Q: The target is a CCHC-type zinc finger protein from Salvia splendens, possibly just one domain of it: MLSSMSLELQRQHEHMLPYEMLKHLESLYASQAQTMEYEILHDLFKCKLHDGGKVSEHVLKMIGLIERLASIGMVLPANASTNLILQSLPSSFENFIVNFNMNNTKVGLPKLHNMLKTYESSTAKTWSY

The starting design is a 63-residue minibinder: MSLDDIFRAFVIFFREAQDFGKDDDDREEYRNVLQVMAIILEANKDKSPKFRELLEEVKKAMQ

Predicted starting complex, target first:
């Protein structure tokens, strides 16, 4: 049931408040904060398309991060990968996201990429001909 | 490359996100970080009891 290491960890934390237990766990593992796993997750959490940015480059970056995440064992099914990309988009894509979800759209990431590029082009107000 | 390394990274980011959530000007980023964590953890919750436990804490923080 419990290894001697697991039992030792349980004893160290049995008398701590929940908050202090989480801080203790963070300090035990914080020295590894600059690992490849940390960097992949950091980039995923912070990767957002800002207004004025090009969606094509952003989606390629997101696909690359999702592939790197899979390479370290955190595989995402297609619906999860789609959700990550959609949630990283700015409010100017809100109507795309609403329609995509309302129609229960199920496409692979390459097609999602093309759909987003098309939406961007169709909604961009280039200011002259 | 281990699940323990990934778990440690999630714990660090969860704590950082909770610290952001205390400041009104960072509340949107806090919710975005939690939402990304939830998507990834939900897809992988059966790989470790630690992931399942953290997912429950993330869901509670999102309420």
């Amino acid at each position: 049931m419990l290894s001697s290491m697991s039992l030792e960890l349980q004893r160290q934390h049995e008398h701590m408040l929940p908050y202090e237990m989480l801080k203790h766990l963070e300090s035990l593992y914080a020295s590894q904060a600059q690992t490849m796993e940390y960097e992949i997750l950091h980039d995923l959490f912070k990767c957002k398309l800002h207004d004025g940015g090009k969606v094509s480059e952003h989606v390629l970056k997101m696909i690359g991060l999702i592939e790197r995440l899979a390479s370290i064992g955190m595989v995402l099914p297609a619906n999860a990968s789609t959700n990550l990309i959609l949630q990283s988009l700015p409010s100017s894509f809100e109507n795309f996201i609403v329609n995509f979800n309302m129609n229960n759209t199920k496409v692979g990431l390459p097609k999602l990429h093309n759909m987003l590029k098309t939406y961007e082009s169709s909604t961009a107000k280039t200011w002259s001909y | 490359m281990s699940l323990d390394d990934i778990f440690r990274a999630f714990v660090i980011f969860f704590r950082e996100a909770q610290d952001f959530g205390k400041d009104d000007d960072d509340r949107e980023e806090y919710r975005n970080v939690l939402q990304v964590m939830a998507i990834i953890l939900e897809a992988n919750k059966d790989k470790s009891p630690k992931f399942r436990e953290l997912l429950e804490e993330v869901k509670k923080a999102m309420q």

Where do they meet?

A: The binder's first two helices cover a hydrophobic patch formed by target Tyr38, Leu41, Phe45, Leu69, Met74, Leu76 and Leu84, with charged Glu37 and Lys46 nearby. Every structure and outcome here is computed, and none is measured.

Q: The first step mutates binder helix 1 with V11Y, I12F and F13K. Val11 grazes target Leu22 and Glu26, Ile12 rests on Tyr38, and Phe13 touches Tyr38, Leu41, His42 and Phe45. Does complementarity improve?

A: No, predicted binding worsens sharply. The binder shifts, Tyr11 and Phe12 find no lasting contact, and Lys13 keeps only target Tyr38. A charge probably suits this hydrophobic patch poorly, though any of the three could be responsible.

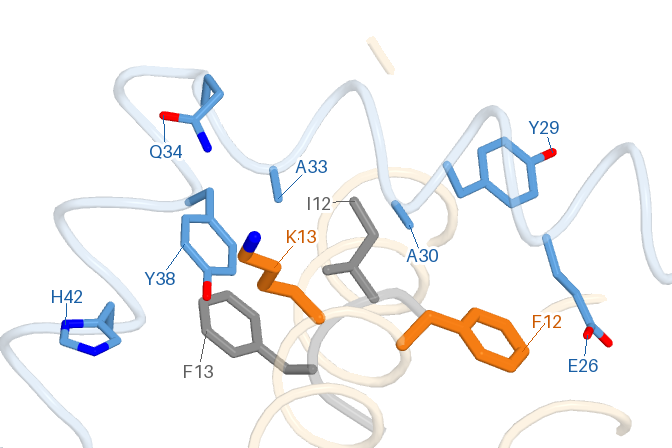
F13K and I12F near target Tyr38 and His42, with old side chains gray, new ones orange and target residues blue. These views use one predicted model apiece and draw its polar contacts as dashes; the text counts only contacts that most of the models share.

Q: Binder Lys47, in helix 2, hydrogen-bonds to the backbone of target Gly73. Does K47L increase binding, decrease it or leave it unchanged?

A: Predicted binding decreases greatly, and no reliable bound arrangement emerges. Leucine's side chain cannot donate a hydrogen bond, so a tether to this target loop is probably lost.

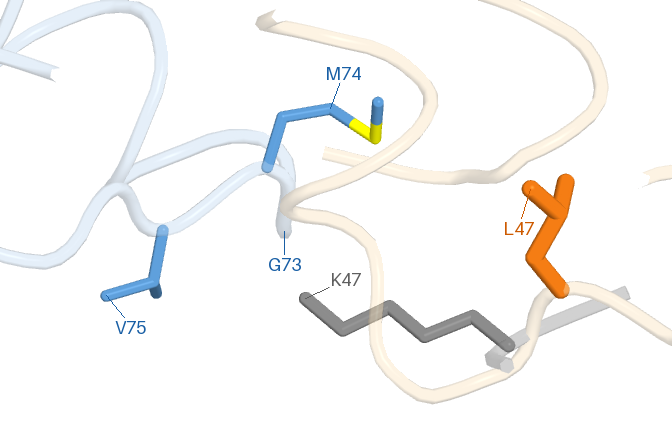
K47L overlaid on the earlier pose, beside target Gly73, Met74 and Val75.

Q: If F13N alone replaces the binder's ring against target Tyr38, Leu41, His42 and Phe45, should we expect improvement?

A: Yes, improvement is expected, and this becomes the running best. Asn13 keeps all those partners except Leu41, while binder Ala9 gains target Glu37 and Glu16 gains Tyr38. A smaller side chain may let helix 1 settle more comfortably.

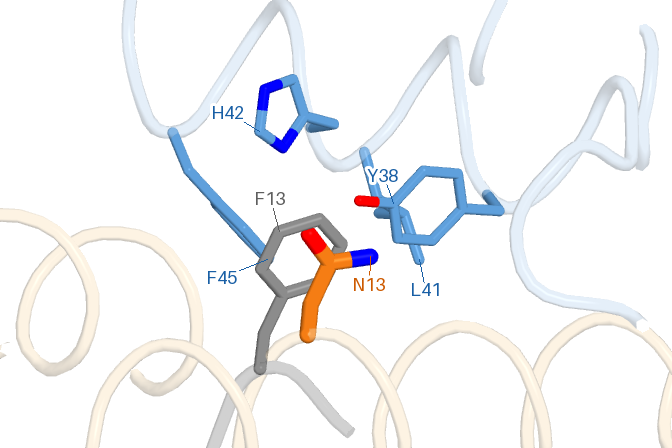
F13N among target Tyr38, Leu41, His42 and Phe45.

Q: Next come I6T, I12R and F20E. Binder Ile6 touches target Glu37, Ile72 and Met74, Ile12 touches Tyr29 and Tyr38, and Phe20 brushes Lys46. Is this variant stronger than the running best?

A: No, it is predicted to be much weaker, with no dependable placement. All three trade hydrophobic groups for polar ones. Thinning Ile6's packing is one plausible cause, but it is not isolated.

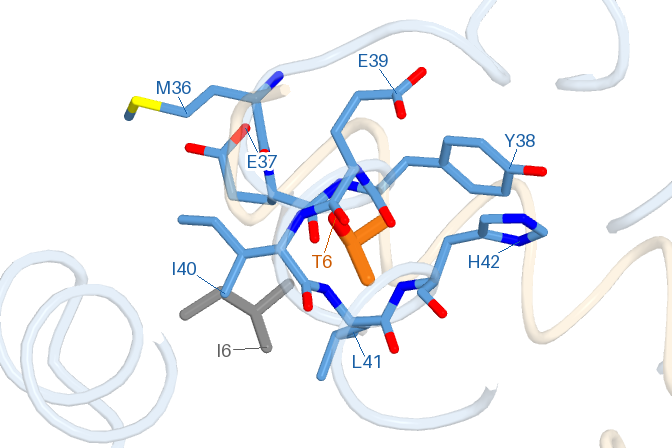
I6T overlaid on the earlier pose, near target Glu37, Tyr38 and Leu41.

Q: Which way does binding move with F10D, E29K and K50D? Binder Phe10 lies against target Leu41, Phe45 and Met74, Glu29 forms a salt bridge with Lys46, and Lys50 has no regular partner.

A: Steeply downward in the prediction, which leaves the complex uncertain. Asp10 would bury a charge among hydrophobic residues, and Lys29 would face another lysine. Either could be costly.

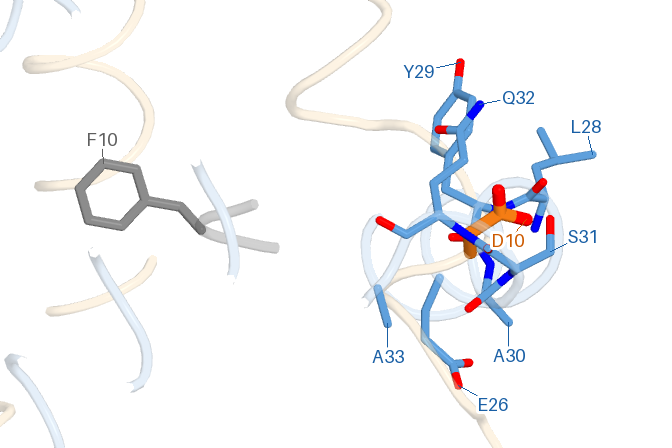
F10D overlaid on the earlier pose, with target Glu26, Tyr29 and Gln32.

Q: Do E16R, Q18M and N44W improve the fit? Binder Glu16 hydrogen-bonds to target Tyr38, Gln18 is away from the contact, and Asn44 touches Met74 while bonding to the Val75 backbone.

A: No, modelled binding is far worse. Arg16 preserves the bond to target Tyr38 and Met18 stays unengaged. Trp44 touches target Met74 and Leu76 but loses the backbone bond, and helix 1 sheds several contacts. Added bulk may be a poor substitute for that bond.

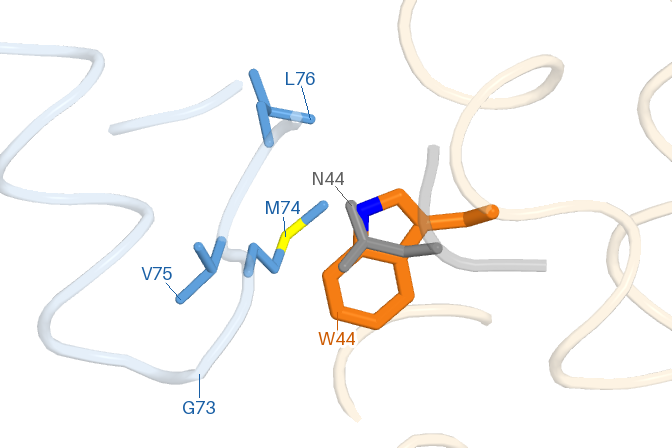
N44W beside target Gly73, Met74, Val75 and Leu76.

Q: How would you classify I6V, R8L and F51Y? Binder Ile6 meets target Glu37, Ile72 and Met74, Arg8 has no steady partner, and Phe51, in helix 3, touches Met74.

A: As a predicted decrease. Val6 loses target Glu37, Leu8 picks up Gln32, and Tyr51 keeps Met74. Valine may underfill its space, although the mutations cannot be judged separately.

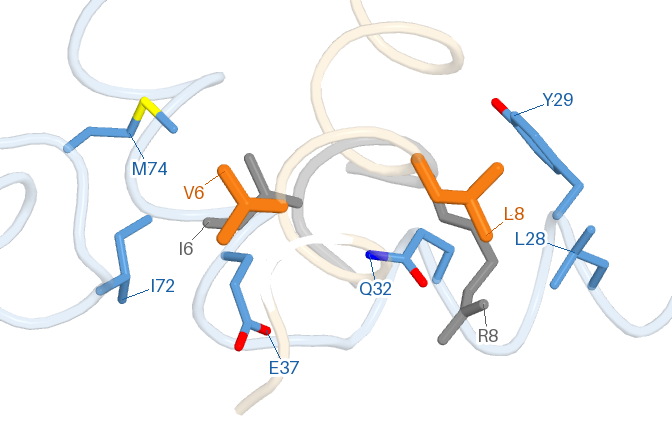
I6V and R8L with target Gln32, Glu37, Ile72 and Met74.

Q: Binder Asn13 touches target Tyr38, His42 and Phe45, Ile39 sits on Ala80, Asn83 and Leu84, and Glu53 touches Leu17. Should N13Q, I39T and E53D help?

A: No, expect a large decline, with no trustworthy pose. Threonine offers less hydrophobic surface to target Leu84, which may matter, but the other two mutations could also contribute.

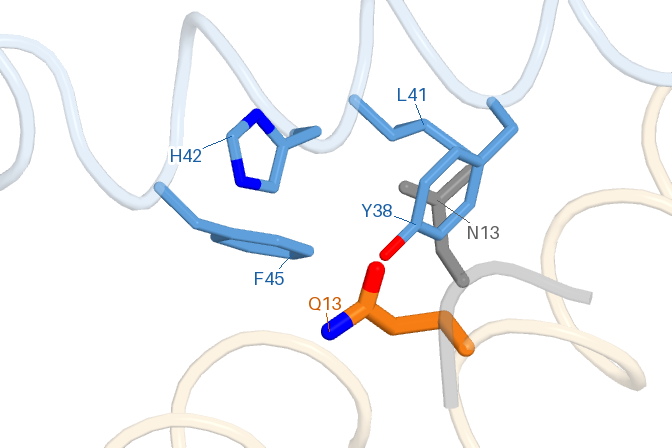
N13Q with target Tyr38, Leu41, His42 and Phe45.

Q: Is a variant with N32A, K50N and L54I stronger? Binder Asn32 skims target Lys48 and Gln87, Lys50 has no lasting contact, and Leu54 just reaches Leu17.

A: No, it is computed to be far weaker, and its position on the target is unresolved. Such faint contacts do not explain that. Asparagine and isoleucine might destabilize helix 3, since both favor helices less than the residues they replace.

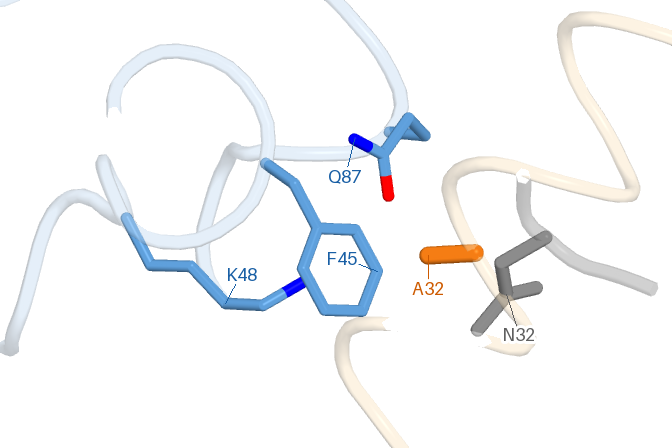
N32A near target Phe45, Lys48 and Gln87.

Q: Binder Glu29, in helix 2, packs against target Lys46 and pairs with its charge. Where does E29Y alone take binding?

A: Far downward, by prediction. Tyr29 still touches the target lysine, but the salt bridge disappears and the binder moves. The negative charge appears to matter more than simple contact.

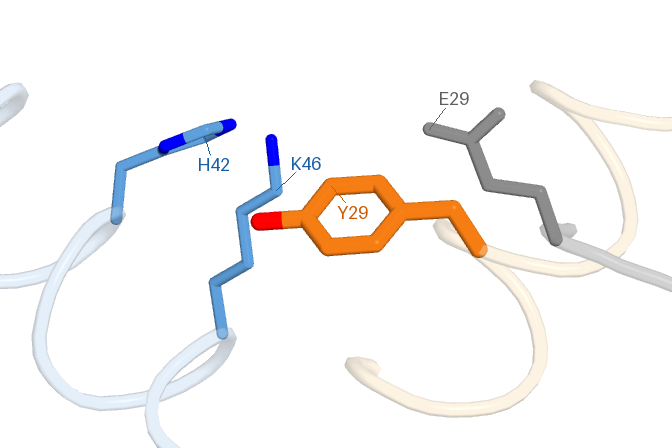
E29Y near target His42 and Lys46, with the old binder overlaid on the new pose.

Q: Does I39F improve complementarity where binder Ile39 meets target Ala80, Asn83 and Leu84?

A: No, predicted binding worsens greatly, and no convincing complex forms. Both side chains are hydrophobic, so shape is the likely issue: a rigid ring may not fit against this target helix.

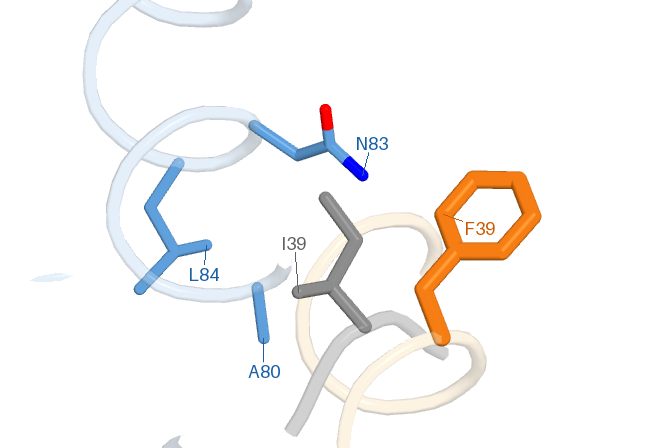
I39F overlaid on the earlier pose, against target Ala80, Asn83 and Leu84.

Q: What is the effect of F10L, E29R and V33R? Binder Phe10 contacts target Leu41, Phe45 and Met74, Glu29 pairs with Lys46, and Val33 rests on Phe45.

A: A large predicted decrease, without a credible pose. Arg29 forfeits the salt bridge, as Tyr29 does. Shrinking Phe10 and putting a charge beside target Phe45 may add to the cost.

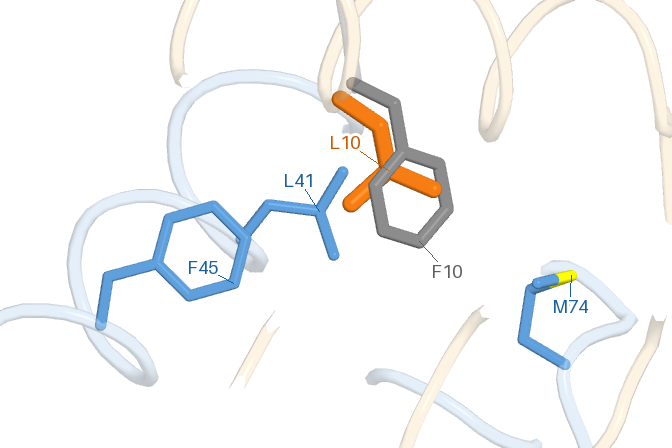
F10L overlaid on the earlier pose, with target Leu41, Phe45 and Met74.

Q: Should we expect a gain from I6Y, F7H and I39M? Binder Ile6 touches target Glu37, Ile72 and Met74, Phe7 has no stable contact, and Ile39 covers Ala80, Asn83 and Leu84.

A: No, expect a steep decline. Tyr6 exchanges target Met74 for Leu69, Met39 touches only Asn79 and Ala80, and His7 remains unengaged. The binder shifts and Lys47 loses its bond to target Gly73, perhaps because the new shapes push it out of register.

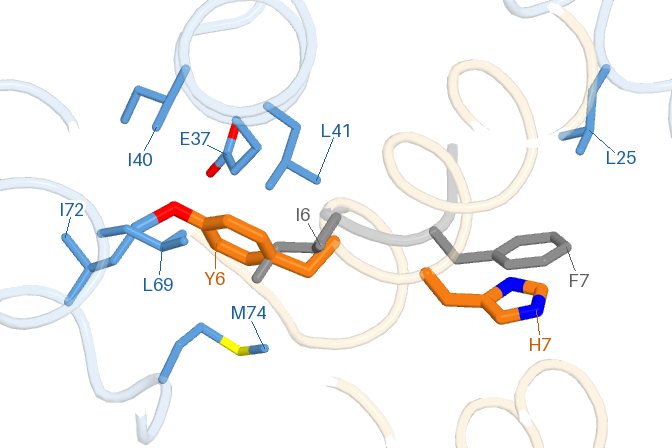
I6Y and F7H near target Glu37, Leu69, Ile72 and Met74.

Q: Do F7H, N13M and K22R make a stronger binder? Of these binder positions, only Asn13 steadily touches the target, at Tyr38, His42 and Phe45.

A: No, a weaker one is predicted. Met13 keeps the same partners, and His7 and Arg22 gain none. Binder Glu29 loses its salt bridge to target Lys46, which may contribute, though the contacts do not show why it breaks.

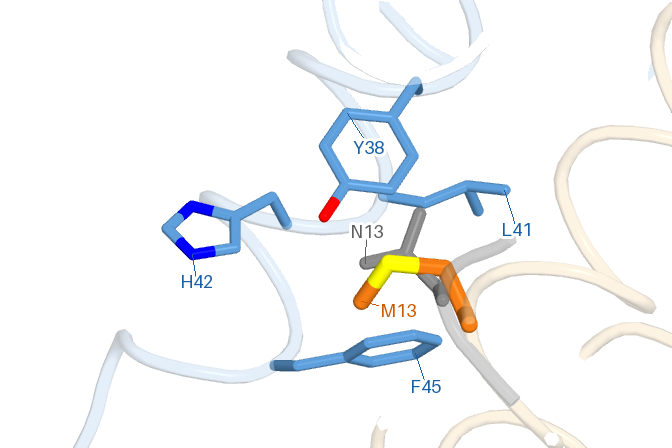
N13M beside target Tyr38, Leu41, His42 and Phe45.

Q: Which direction does binding take with N13M, E29K and K50R? Binder Asn13 touches target Tyr38, His42 and Phe45, Glu29 pairs with Lys46, and Lys50 has no firm partner.

A: Sharply downward in the model, with no reliable placement. Met13 allows a bound pose in the previous step, so suspicion falls on Lys29, which would repel target Lys46.

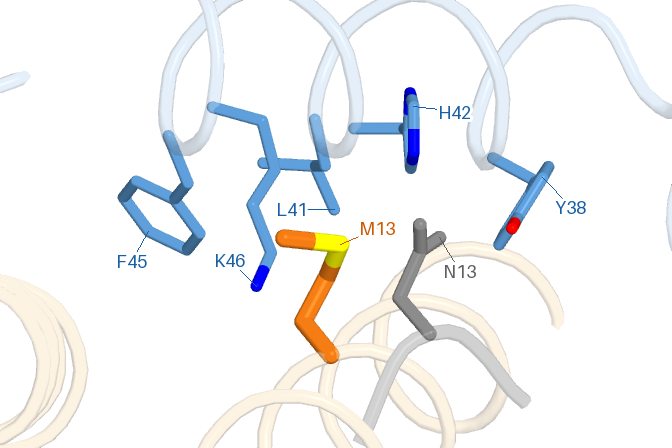
N13M with target Tyr38, His42, Phe45 and Lys46.

Q: Do N13L, V36A and D46E improve the fit? Binder Asn13 meets target Tyr38, His42 and Phe45, Val36 touches Phe45 and Leu84, and Asp46 makes no steady contact.

A: Yes, predicted binding improves, and all three enter the running best. Leu13 keeps those partners and regains target Leu41. Ala36 retains only Phe45, which binder Ile40 now also reaches, while Glu46 stays unengaged. Leucine may fill the site without phenylalanine's bulk, and alanine may let helix 2 nestle closer, but neither earns separate credit.

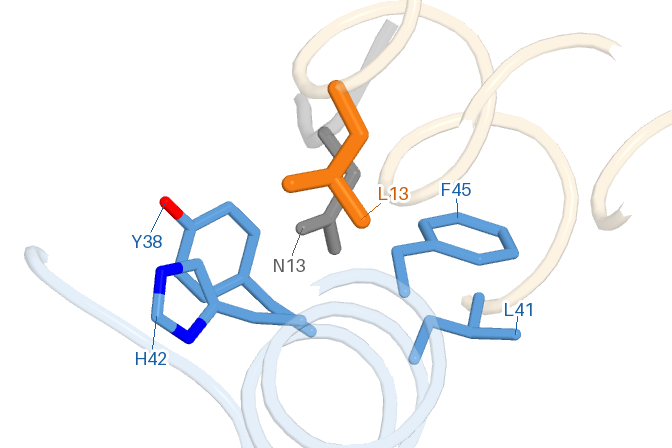
N13L among target Tyr38, Leu41, His42 and Phe45.

Q: Does binding rise, fall or hold with Q35H, I40V and K47L? Binder Gln35 grazes target Gln87, Ile40 contacts Phe45, Leu69, Leu76 and Leu84, and Lys47 bonds to the Gly73 backbone.

A: It is predicted to fall heavily, leaving the pose uncertain. K47L has a similar effect alone and could account for this. Valine may also leave a gap in the hydrophobic patch.

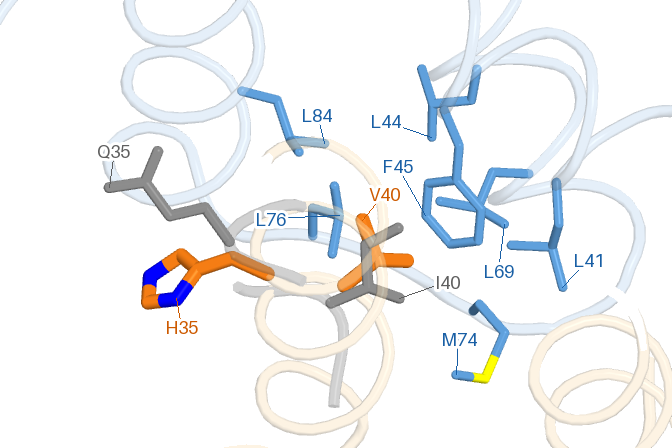
I40V and Q35H overlaid on the earlier pose, near target Phe45, Leu69, Leu76 and Leu84.

Q: Should L3Y, D5S and I12R improve the binder? Its Leu3 has no regular contact, Asp5 lies against the like-charged target Glu37, and Ile12 rests on Tyr38.

A: Yes, improvement is expected, and all three are kept. Ser5 hydrogen-bonds to target Glu37, Arg12 still leans on Tyr38, Tyr3 brushes Gly73, and binder Ile40 gains Met74. Replacing repulsion with a hydrogen bond is an appealing explanation, though it is not isolated.

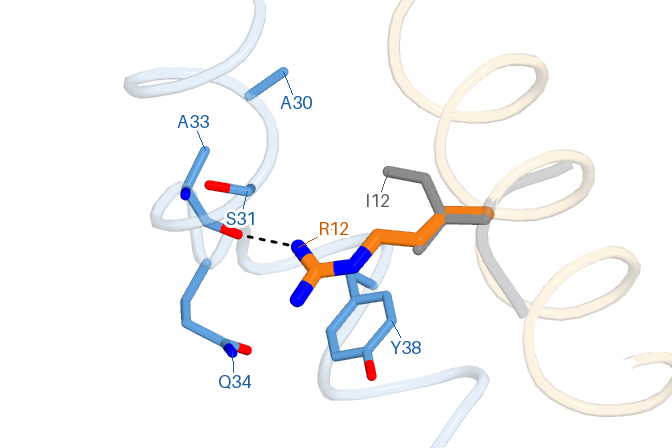
I12R near target Ala33, Gln34 and Tyr38.

Q: Which design is best overall?

A: This one, carrying L3Y, D5S, I12R, F13L, V36A and D46E relative to the start: MSYDSIFRAFVRLFREAQDFGKDDDDREEYRNVLQAMAIILEANKEKSPKFRELLEEVKKAMQ

Its interface is confidently modelled, and its predicted binding is far better than the starting design's.

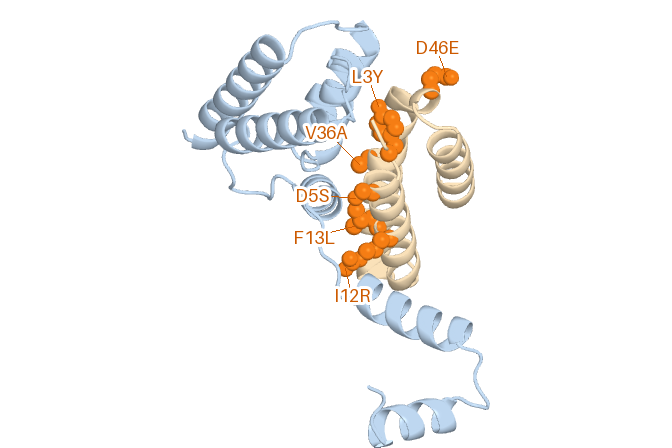
The final complex, with the target pale blue, the binder pale orange and side chains that differ from the start as orange spheres.

Q: What does this target want from a binder?

A: The predictions favor a closely fitted hydrophobic center. Binder Ile6, Phe10 and Leu13 cover target Ile72, Met74, Leu41 and Tyr38. Binder Val33, Ala36, Met37 and Ile40 surround target Phe45, and Ile39 meets Leu84. Position 13 does better with asparagine than phenylalanine, and the best design uses leucine.

Around that center, they favor specific polar partners: an acid at binder position 29 for target Lys46, Lys47 and Asn44 for the backbone of Gly73 and Val75, and neutral Ser5 beside Glu37.

The clearest things to avoid, each seen in a single mutation, are a ring at binder position 39, loss of the charge at 29 and loss of the hydrogen bond at 47. With less certainty, the predictions also discourage charges in the hydrophobic center and resizing Ile6 or Phe10.